Side-chain replacements in a nanobody directed at a STAS domain

The site on this STAS domain-containing protein poses a mixed chemical problem. Its helices expose nonpolar side chains close to acidic and basic ones, so a binder has to cover the oily surface without stranding charges away from water. The binder is a nanobody, whose framework carries three variable loops, CDR1 to CDR3. All structures and binding effects here are computed, not measured.

Target sequence: MRASLQVSTQVGPGQAVLRLAGDCDEDTEQSLGESLTKVLAQAPPVLEIDLSGLNFGDSSLLHALLRALRAQESRQGRLVLRGPLSSRVRQLFRQSGTMGVFEDCLEEGGNDGSRRSGTTRSAGGSDVGEVAES

Starting nanobody: QVQLQESGGGLVQAGGSLRLSCAASGRTFSIIAVGWFRQAPGTEREFVAAIRWRRGSTYYADSVKGRFTISIDKAKNTVYLQMNSLKPEDTAVYYCAAISLEGPGDYYDYWGQGTQVTVSS

The two are predicted to dock like this:
């Protein structure tokens, strides 16, 4: 019998990567929690959680991601959430109100020389949510 | 522990404006983010807007983009929700909530009591 969620870890210099593939729900919460505990115990300066293979998530995913965020914030480490997010996971973040928290950690594009800046655009557009970097 | 108290709710005509306040007290240094949620009778609570406490970045539900603005006054430990161009469907009890470093493990750990906003046509 195979788990609906596959979790793999890679630990390297200065970074740990936790890759999630499949469906994250209550049935997988314990195994995800155990993997996360092991990775966080190593106190990585950067923790990446790769969500690009995740088809579905529920509150158990949110709990795990918030636990990772709290751990990294408390020791001034960095959390990276690797997209692209599936539409179902993106909707989970929107409906739960956690997108406003996780968007700061989310990296959806590849490294192809492009860069995204948090710099405010000064042209006459009127998008709500435009912010200056603090 | 963090305590949150909303204020600024009331009755307003459609097209009008209101500003809600969420005053935070207690261990405010531990706040990661503050969000606004709303709930109309017979419906589930829905997300409205959020702001990162230190970074100031904001996020809005699609239904309020362009009409609502969330902001923070760190000196007063207060988060505001400026609501413009109000519609009858914005009628709800509005709650502020916080994610903190010291929360018990859910995503929004601390909640205010709520303030009623009623938009008449």
């Amino acid at each position: 019998m195979r788990a609906s969620l596959q979790v793999s870890t890679q630990v390297g210099p200065g970074q740990a990567v936790l890759r999630l593939a499949g469906d994250c729900d209550e049935d997988t919460e314990q195994s995800l929690g155990e993997s996360l505990t092991k990775v966080l115990a190593q106190a990585p300066p950067v923790l990446e959680i790769d969500l690009s293979g995740l088809n579905f998530g529920d509150s158990s995913l949110l709990h795990a991601l918030l636990r990772a965020l709290r751990a990294q914030e408390s020791r001034q480490g960095r959390l990276v959430l690797r997209g692209p997010l599936s539409s179902r996971v993106r909707q989970l973040f929107r409906q739960s109100g956690t997108m406003g928290v996780f968007e700061d950690c989310l990296e959806e594009g590849g490294n192809d020389g492009s860069r995204r800046s948090g710099t405010t655009r000064s042209a006459g557009g009127s998008d709500v949510g435009e912010v200056a970097e603090s | 522990q963090v305590q949150l108290q909303e204020s600024g709710g009331g009755l307003v005509q459609a097209g009008g404006s209101l500003r809600l306040s969420c005053a935070a007290s207690g261990r405010t240094f531990s706040i990661i983010a503050v969000g606004w949620f709303r709930q109309a009778p017979g419906t589930e609570r829905e997300f409205v807007a959020a702001i990162r406490w230190r970074r100031g970045s904001t996020y809005y539900a699609d239904s309020v983009k362009g009409r609502f603005t969330i902001s923070i006054d760190k000196a007063k430990n207060t988060v505001y929700l400026q609501m413009n161009s109000l519609k009858p469907e914005d009628t709800a009890v509005y709650y502020c909530a916080a994610i903190s470093l010291e929360g018990p493990g859910d995503y929004y750990d601390y909640w205010g009591q709520g303030t009623q906003v009623t938009v008449s046509s």

Numbering is sequential along each chain, not by an antibody scheme. Each trial replaces binder residues in the baseline, the best design up to that point.

Trial 1 combines A50Y in CDR2 with S100E in CDR3. Binder A50 grazes target G100, and the binder's S100 backbone hydrogen-bonds to target R70. Against the target, the variant is predicted to perform far worse than the baseline and is dropped. It cannot be placed reliably, so crowding by tyrosine is only one possible cause.

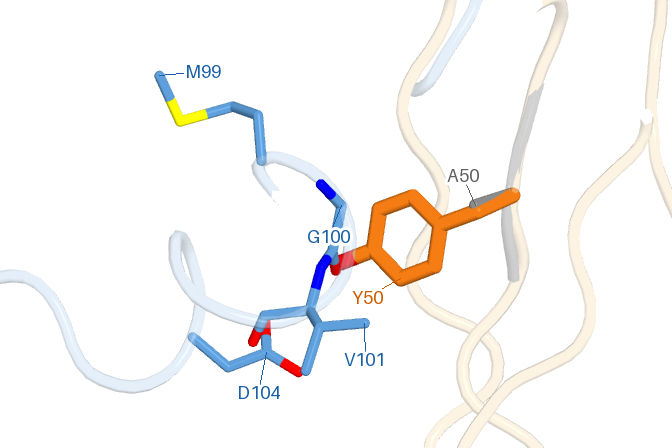
A50Y overlaid on the earlier pose, with the old side chain gray, the new one orange, and target M99, G100, V101 and D104 blue. In every panel, a dashed line is a polar contact in that particular model; a bond that most other predictions lack is treated as absent in the text.

Trial 2 makes G105L and Y108S in CDR3. Binder G105 brushes target H63 and R70, while binder Y108 rests on target G97 and hydrogen-bonds to its backbone. The modelled mutant looks like a step backward and is discarded. Leucine reaches target H63, L66, R67 and R70, but serine finds no lasting partner, and the shifted pose takes binder Y107 off target L62 and L66. The lost aromatic packing may outweigh the gain.

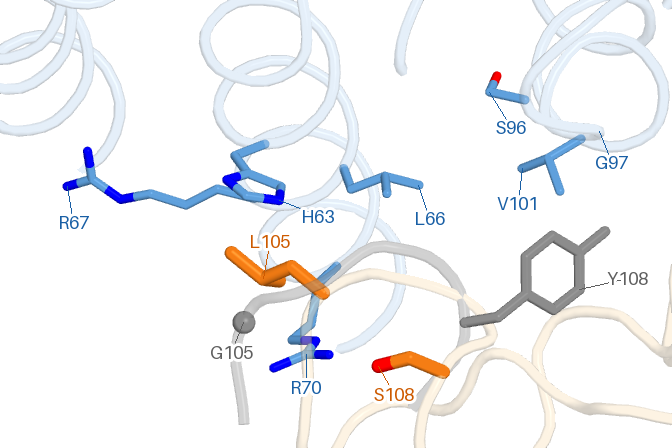
G105L and Y108S with target H63, L66, R67, R70 and G97.

Trial 3 introduces S100F and D109Y in CDR3. Both original residues engage target R70, serine through its backbone and aspartate through a salt bridge. By prediction, the variant may well bind as tightly as the baseline, which stays. The backbone bond survives, tyrosine meets target V101, and a shift brings binder I32 against target L69 and R70. New packing perhaps offsets the lost salt bridge.

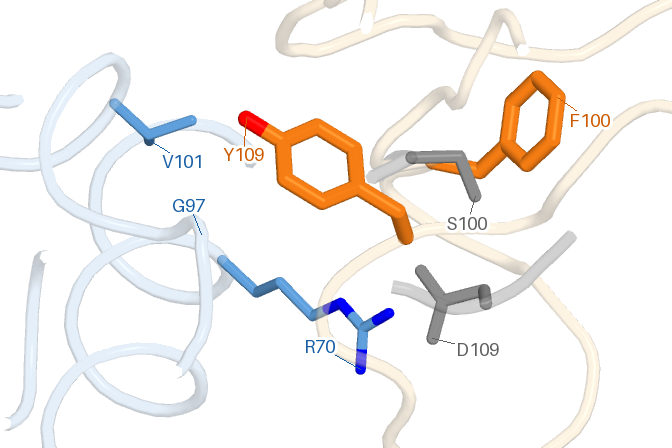
D109Y and S100F with target R70, G97 and V101.

Trial 4 pairs R52Y in CDR2 with D106Y in CDR3. Binder R52 forms salt bridges with target E73 and D104, and binder D106 hydrogen-bonds to target H63 and, through its backbone, R70. Computed binding is much looser, and neither replacement is kept. No dependable pose emerges, but neutral tyrosine would presumably leave the target's acidic pair without a countercharge.

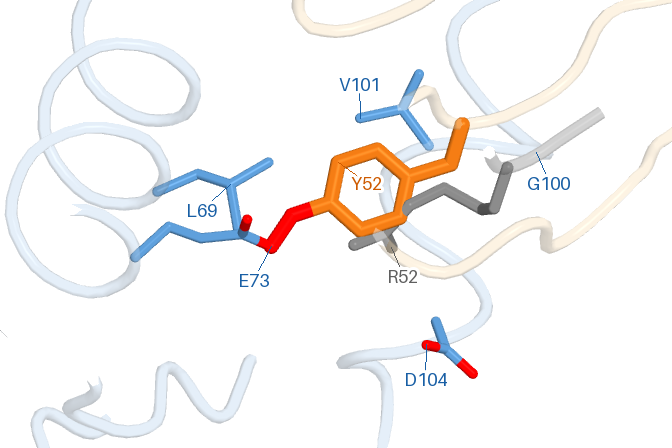
R52Y with target L69, E73, V101 and D104.

Trial 5 couples R52Y with S100W, changing the same salt-bridging arginine and the serine whose backbone bonds to target R70. Relative to the baseline, the pair is predicted to strongly disfavor complex formation and is set aside. The pose is again uncertain. Arginine loss is the common suspect, although neither trial isolates it.

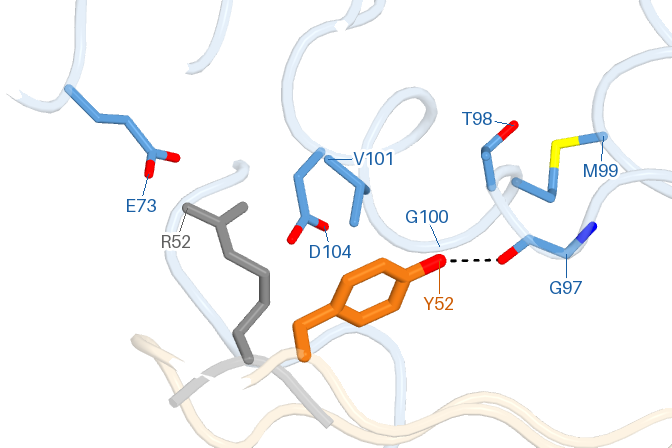
R52Y with target E73, G100, V101 and D104.

Trial 6 makes I99L and L101F in CDR3. Binder I99 lies against target L66 and V101, and binder L101 against target E73 and S74. The variant is predicted to perform better and becomes the baseline. Leucine keeps isoleucine's partners, while phenylalanine adds target R70, plausibly by offering a broader face to the long arginine side chain. The pose also shifts, bringing binder I32 onto target L69 and R70 and moving framework F47 from target G97 to G100.

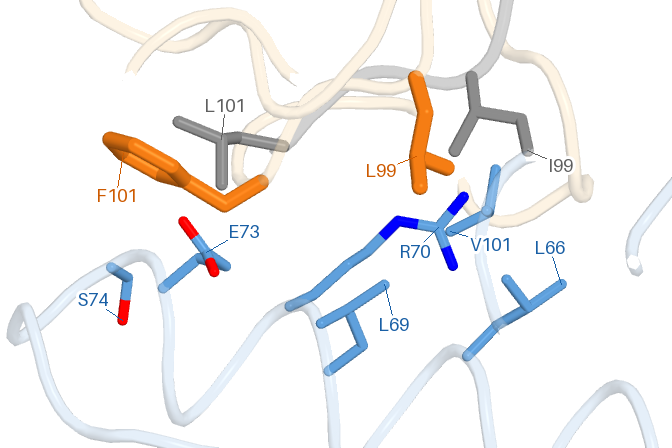
L101F and I99L with target L66, R70, E73, S74 and V101.

Trial 7 combines R52D, F101L and D106R. The arginine pairs with target E73 and D104, the phenylalanine covers target R70, E73 and S74, and the aspartate's backbone bonds to target R70. In the model this looks like a large step backward, and the baseline stands. In a shifted pose, binder D52 has no stable partner, leucine meets target R67 and R70, and binder R106 forms a salt bridge with target E29. Repulsion between the new aspartate and the target's acidic pair probably contributes.

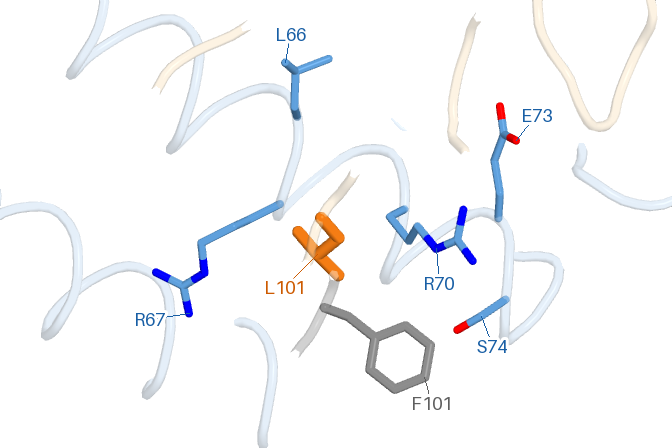
F101L with target R67, R70, E73 and S74.

Trial 8 makes A50G, S57G and Y59N in CDR2. The alanine now sits against target G100, the serine hydrogen-bonds to target D104, and the tyrosine covers target M99, G100 and E103. The calculation suggests that the variant may well bind far less tightly, and it is dropped. Neither glycine holds a contact, and asparagine retains only target G100. The smaller residues apparently leave this patch poorly covered.

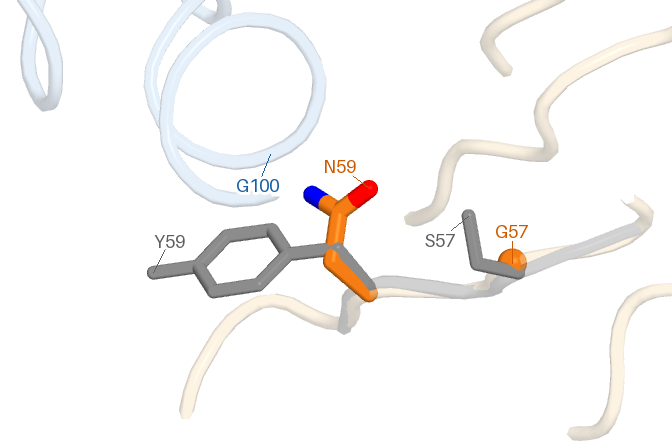
Y59N and S57G near target G100, with the old binder overlaid on the new pose.

Trial 9 introduces L99T, S100T and Y107R in CDR3. The leucine contacts target L66 and V101, and the serine's backbone bonds to target R70. The tyrosine lies over target L66 and S96 to T98, hydrogen-bonding to the S96 backbone. Predicted binding is much looser, so the baseline remains. No trustworthy pose is available, but polar and charged replacements may be costly to bury against nonpolar surface.

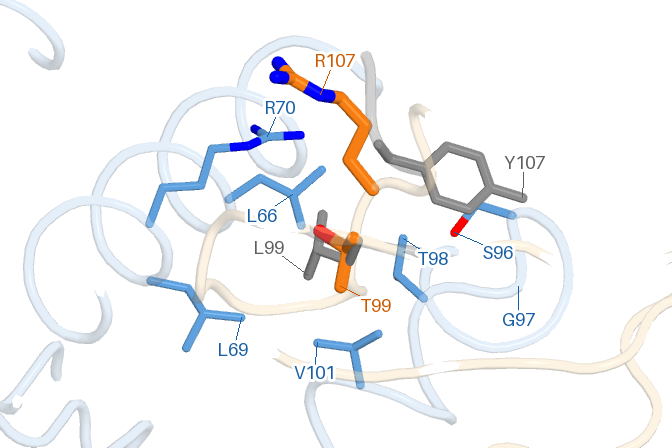
Y107R and L99T overlaid on the earlier pose, with target L66, S96, T98 and V101.

Trial 10 makes P104G and D106W in CDR3. Binder P104 has no persistent contact, and binder D106 bonds to target R70 through its backbone. The pair seems to favor complex formation in the model, and both replacements enter the baseline. Tryptophan settles against target S59 and H63, glycine skims target H63 and R70, and the binder's G103 backbone gains a bond to target R70, although binder Y107 leaves target L66. The large ring may bury more surface while glycine lets the loop adjust.

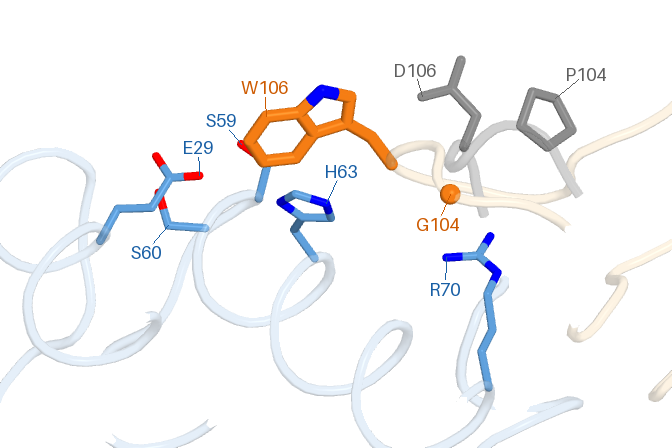
D106W and P104G with target S59, H63 and R70.

Trial 11 pairs S100W with Y107I. Both original residues bond to target R70 through their backbones, and the tyrosine also engages target S96 and T98. The variant is predicted to perform far worse and is discarded. Its placement is too uncertain to explain the loss. Removing the ring at binder position 107 may matter, but tryptophan at 100 also accompanies the decline in trial 5.

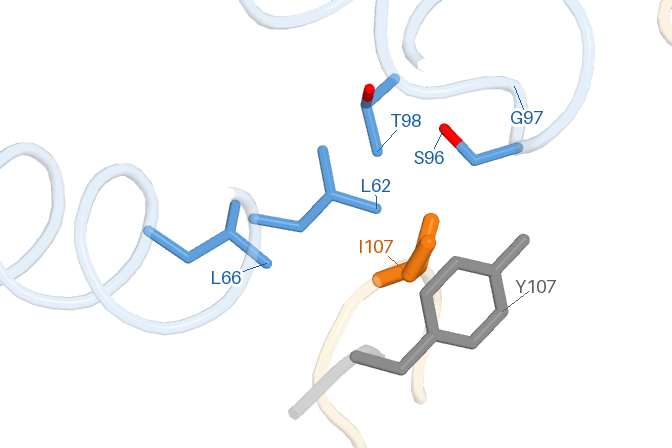
Y107I with target L66, S96, G97 and T98.

Trial 12 combines Y59L with G103I. Binder Y59 covers target M99, G100 and E103, and the binder's G103 backbone bonds to target R70. The computed result looks like a major setback, and neither is retained. Without a credible pose, lost aromatic coverage and a less flexible CDR3 both remain possible causes.

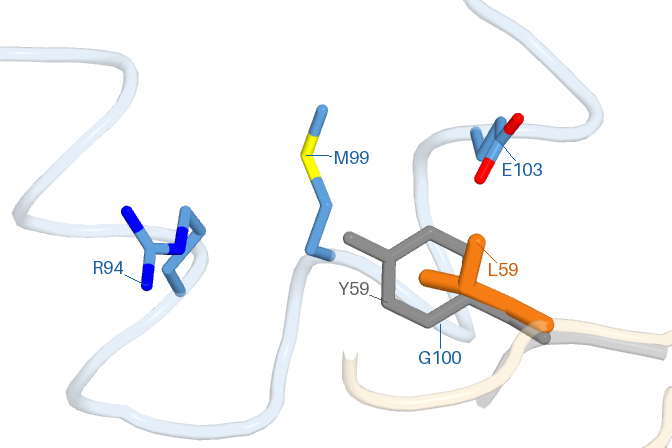
Y59L with target R94, M99, G100 and E103.

Trial 13 makes E102D and Y107F in CDR3. The glutamate has no regular partner, while the tyrosine contacts target R70, S96 and T98. The variant may well bind as tightly as the baseline, according to the prediction, and is not adopted. Aspartate likewise stays free. In a shifted pose, phenylalanine loses the hydrogen bond to target S96 but lies against target L66, G97, T98 and V101, suggesting that the tyrosine hydroxyl is dispensable.

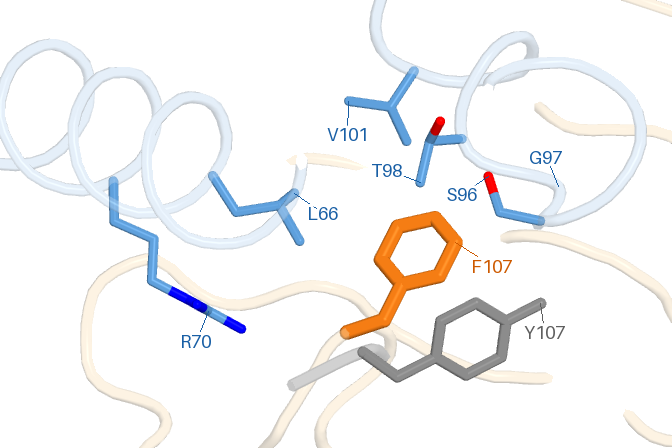
Y107F near target L66, S96, T98 and V101, with the old binder overlaid on the new pose.

Trial 14 introduces A50Y and G103L. The alanine rests against target G100, and the glycine's backbone bonds to target R70. Modelled binding is much looser, and the baseline is unchanged. Tyrosine reaches target G100 and V101 and the backbone bond persists, so the contacts do not explain the result.

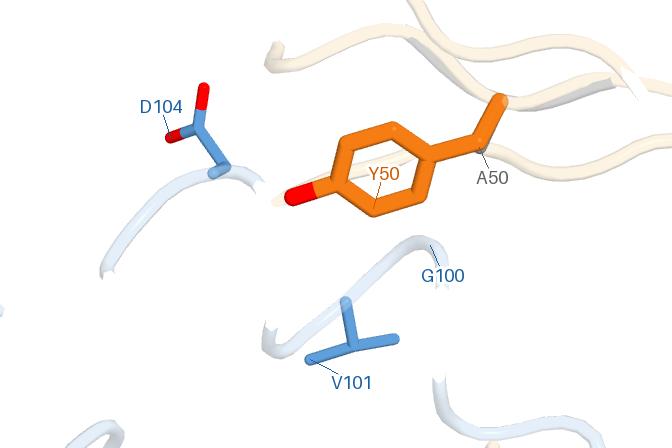
A50Y near target G100, V101 and D104, with the old binder overlaid on the new pose.

Trial 15 pairs L99V with G103L, changing the leucine against target L66 and V101 and the glycine bonded to target R70. Relative to the baseline, the pair is expected to strongly disfavor complex formation and is dropped. Valine only grazes target R70 and V101, and may be too short to fill the space. The backbone bond survives, but every variant lacking binder G103 fares badly, hinting that the loop needs glycine's conformational freedom.

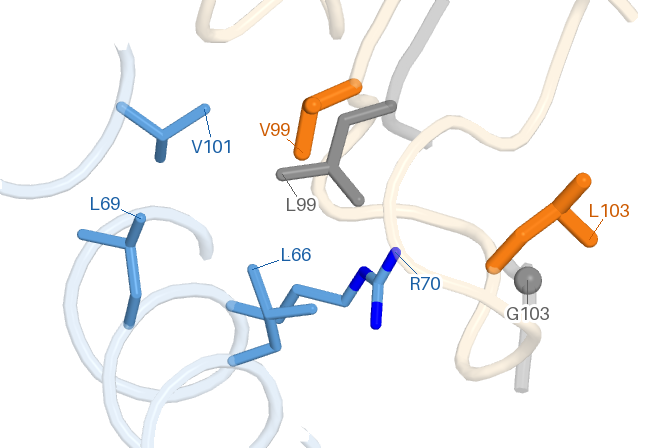
L99V and G103L with target L66, L69, R70 and V101.

Trial 16 combines F29D and A33V in CDR1 with Y107F. Binder F29 has no sustained contact, binder A33 just reaches target V101, and binder Y107 engages target R70, S96 and T98. The variant is predicted to perform better, and all three replacements are kept. Valine sits against target V101, phenylalanine covers target S96 to T98 while keeping its backbone bond to target R70, and aspartate stays clear. Since Y107F with E102D changes little, the CDR1 replacements are the likelier source of the gain, perhaps through valine's fuller packing, though neither is tested alone.

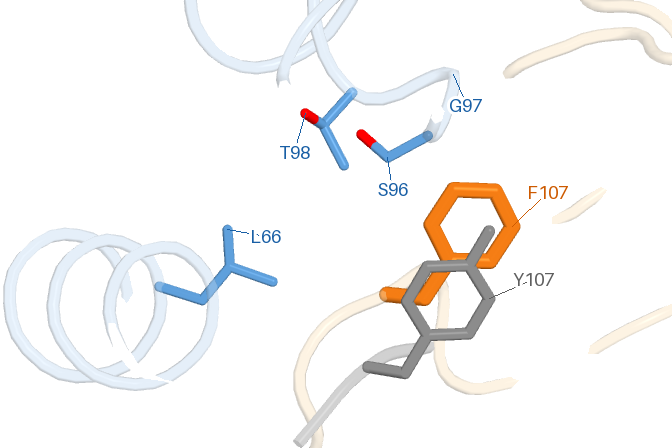
Y107F with target L66, S96, G97 and T98.

The best design overall carries F29D, A33V, I99L, L101F, P104G, D106W and Y107F. It is predicted to bind far better than the starting nanobody, and its interface is modelled with confidence.

Final nanobody: QVQLQESGGGLVQAGGSLRLSCAASGRTDSIIVVGWFRQAPGTEREFVAAIRWRRGSTYYADSVKGRFTISIDKAKNTVYLQMNSLKPEDTAVYYCAALSFEGGGWFYDYWGQGTQVTVSS

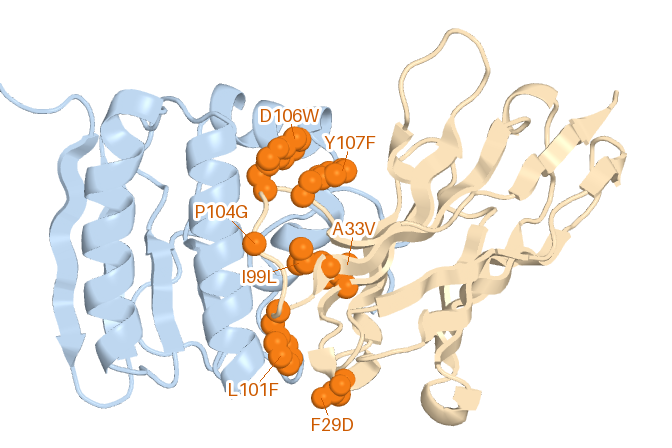
The final complex, with the target pale blue, the binder pale orange, and side chains that differ from the start as orange spheres.

The predictions favor a binder that covers target L66 and V101 with aliphatic side chains, here leucine at binder position 99 assisted by valine at 33. Aromatic residues extend the coverage: binder Y59 over target M99, G100 and E103, binder F101 over target R70, E73 and S74, binder W106 over target S59, L62 and H63, and phenylalanine or tyrosine at binder position 107 over target S96 to T98.

For the charged groups, the predictions favor binder R52 opposite target E73 and D104, supported by binder S57. Target R70 is held by CDR3 backbone hydrogen bonds and a salt bridge from binder D109, which appears exchangeable for packing. The changes to avoid are removing the positive charge at binder position 52, shortening 99 or making it polar, removing the rings at 59, 107 or 108, and putting bulky residues at 50 or 103. Because every trial changes several residues, each of these preferences remains an inference.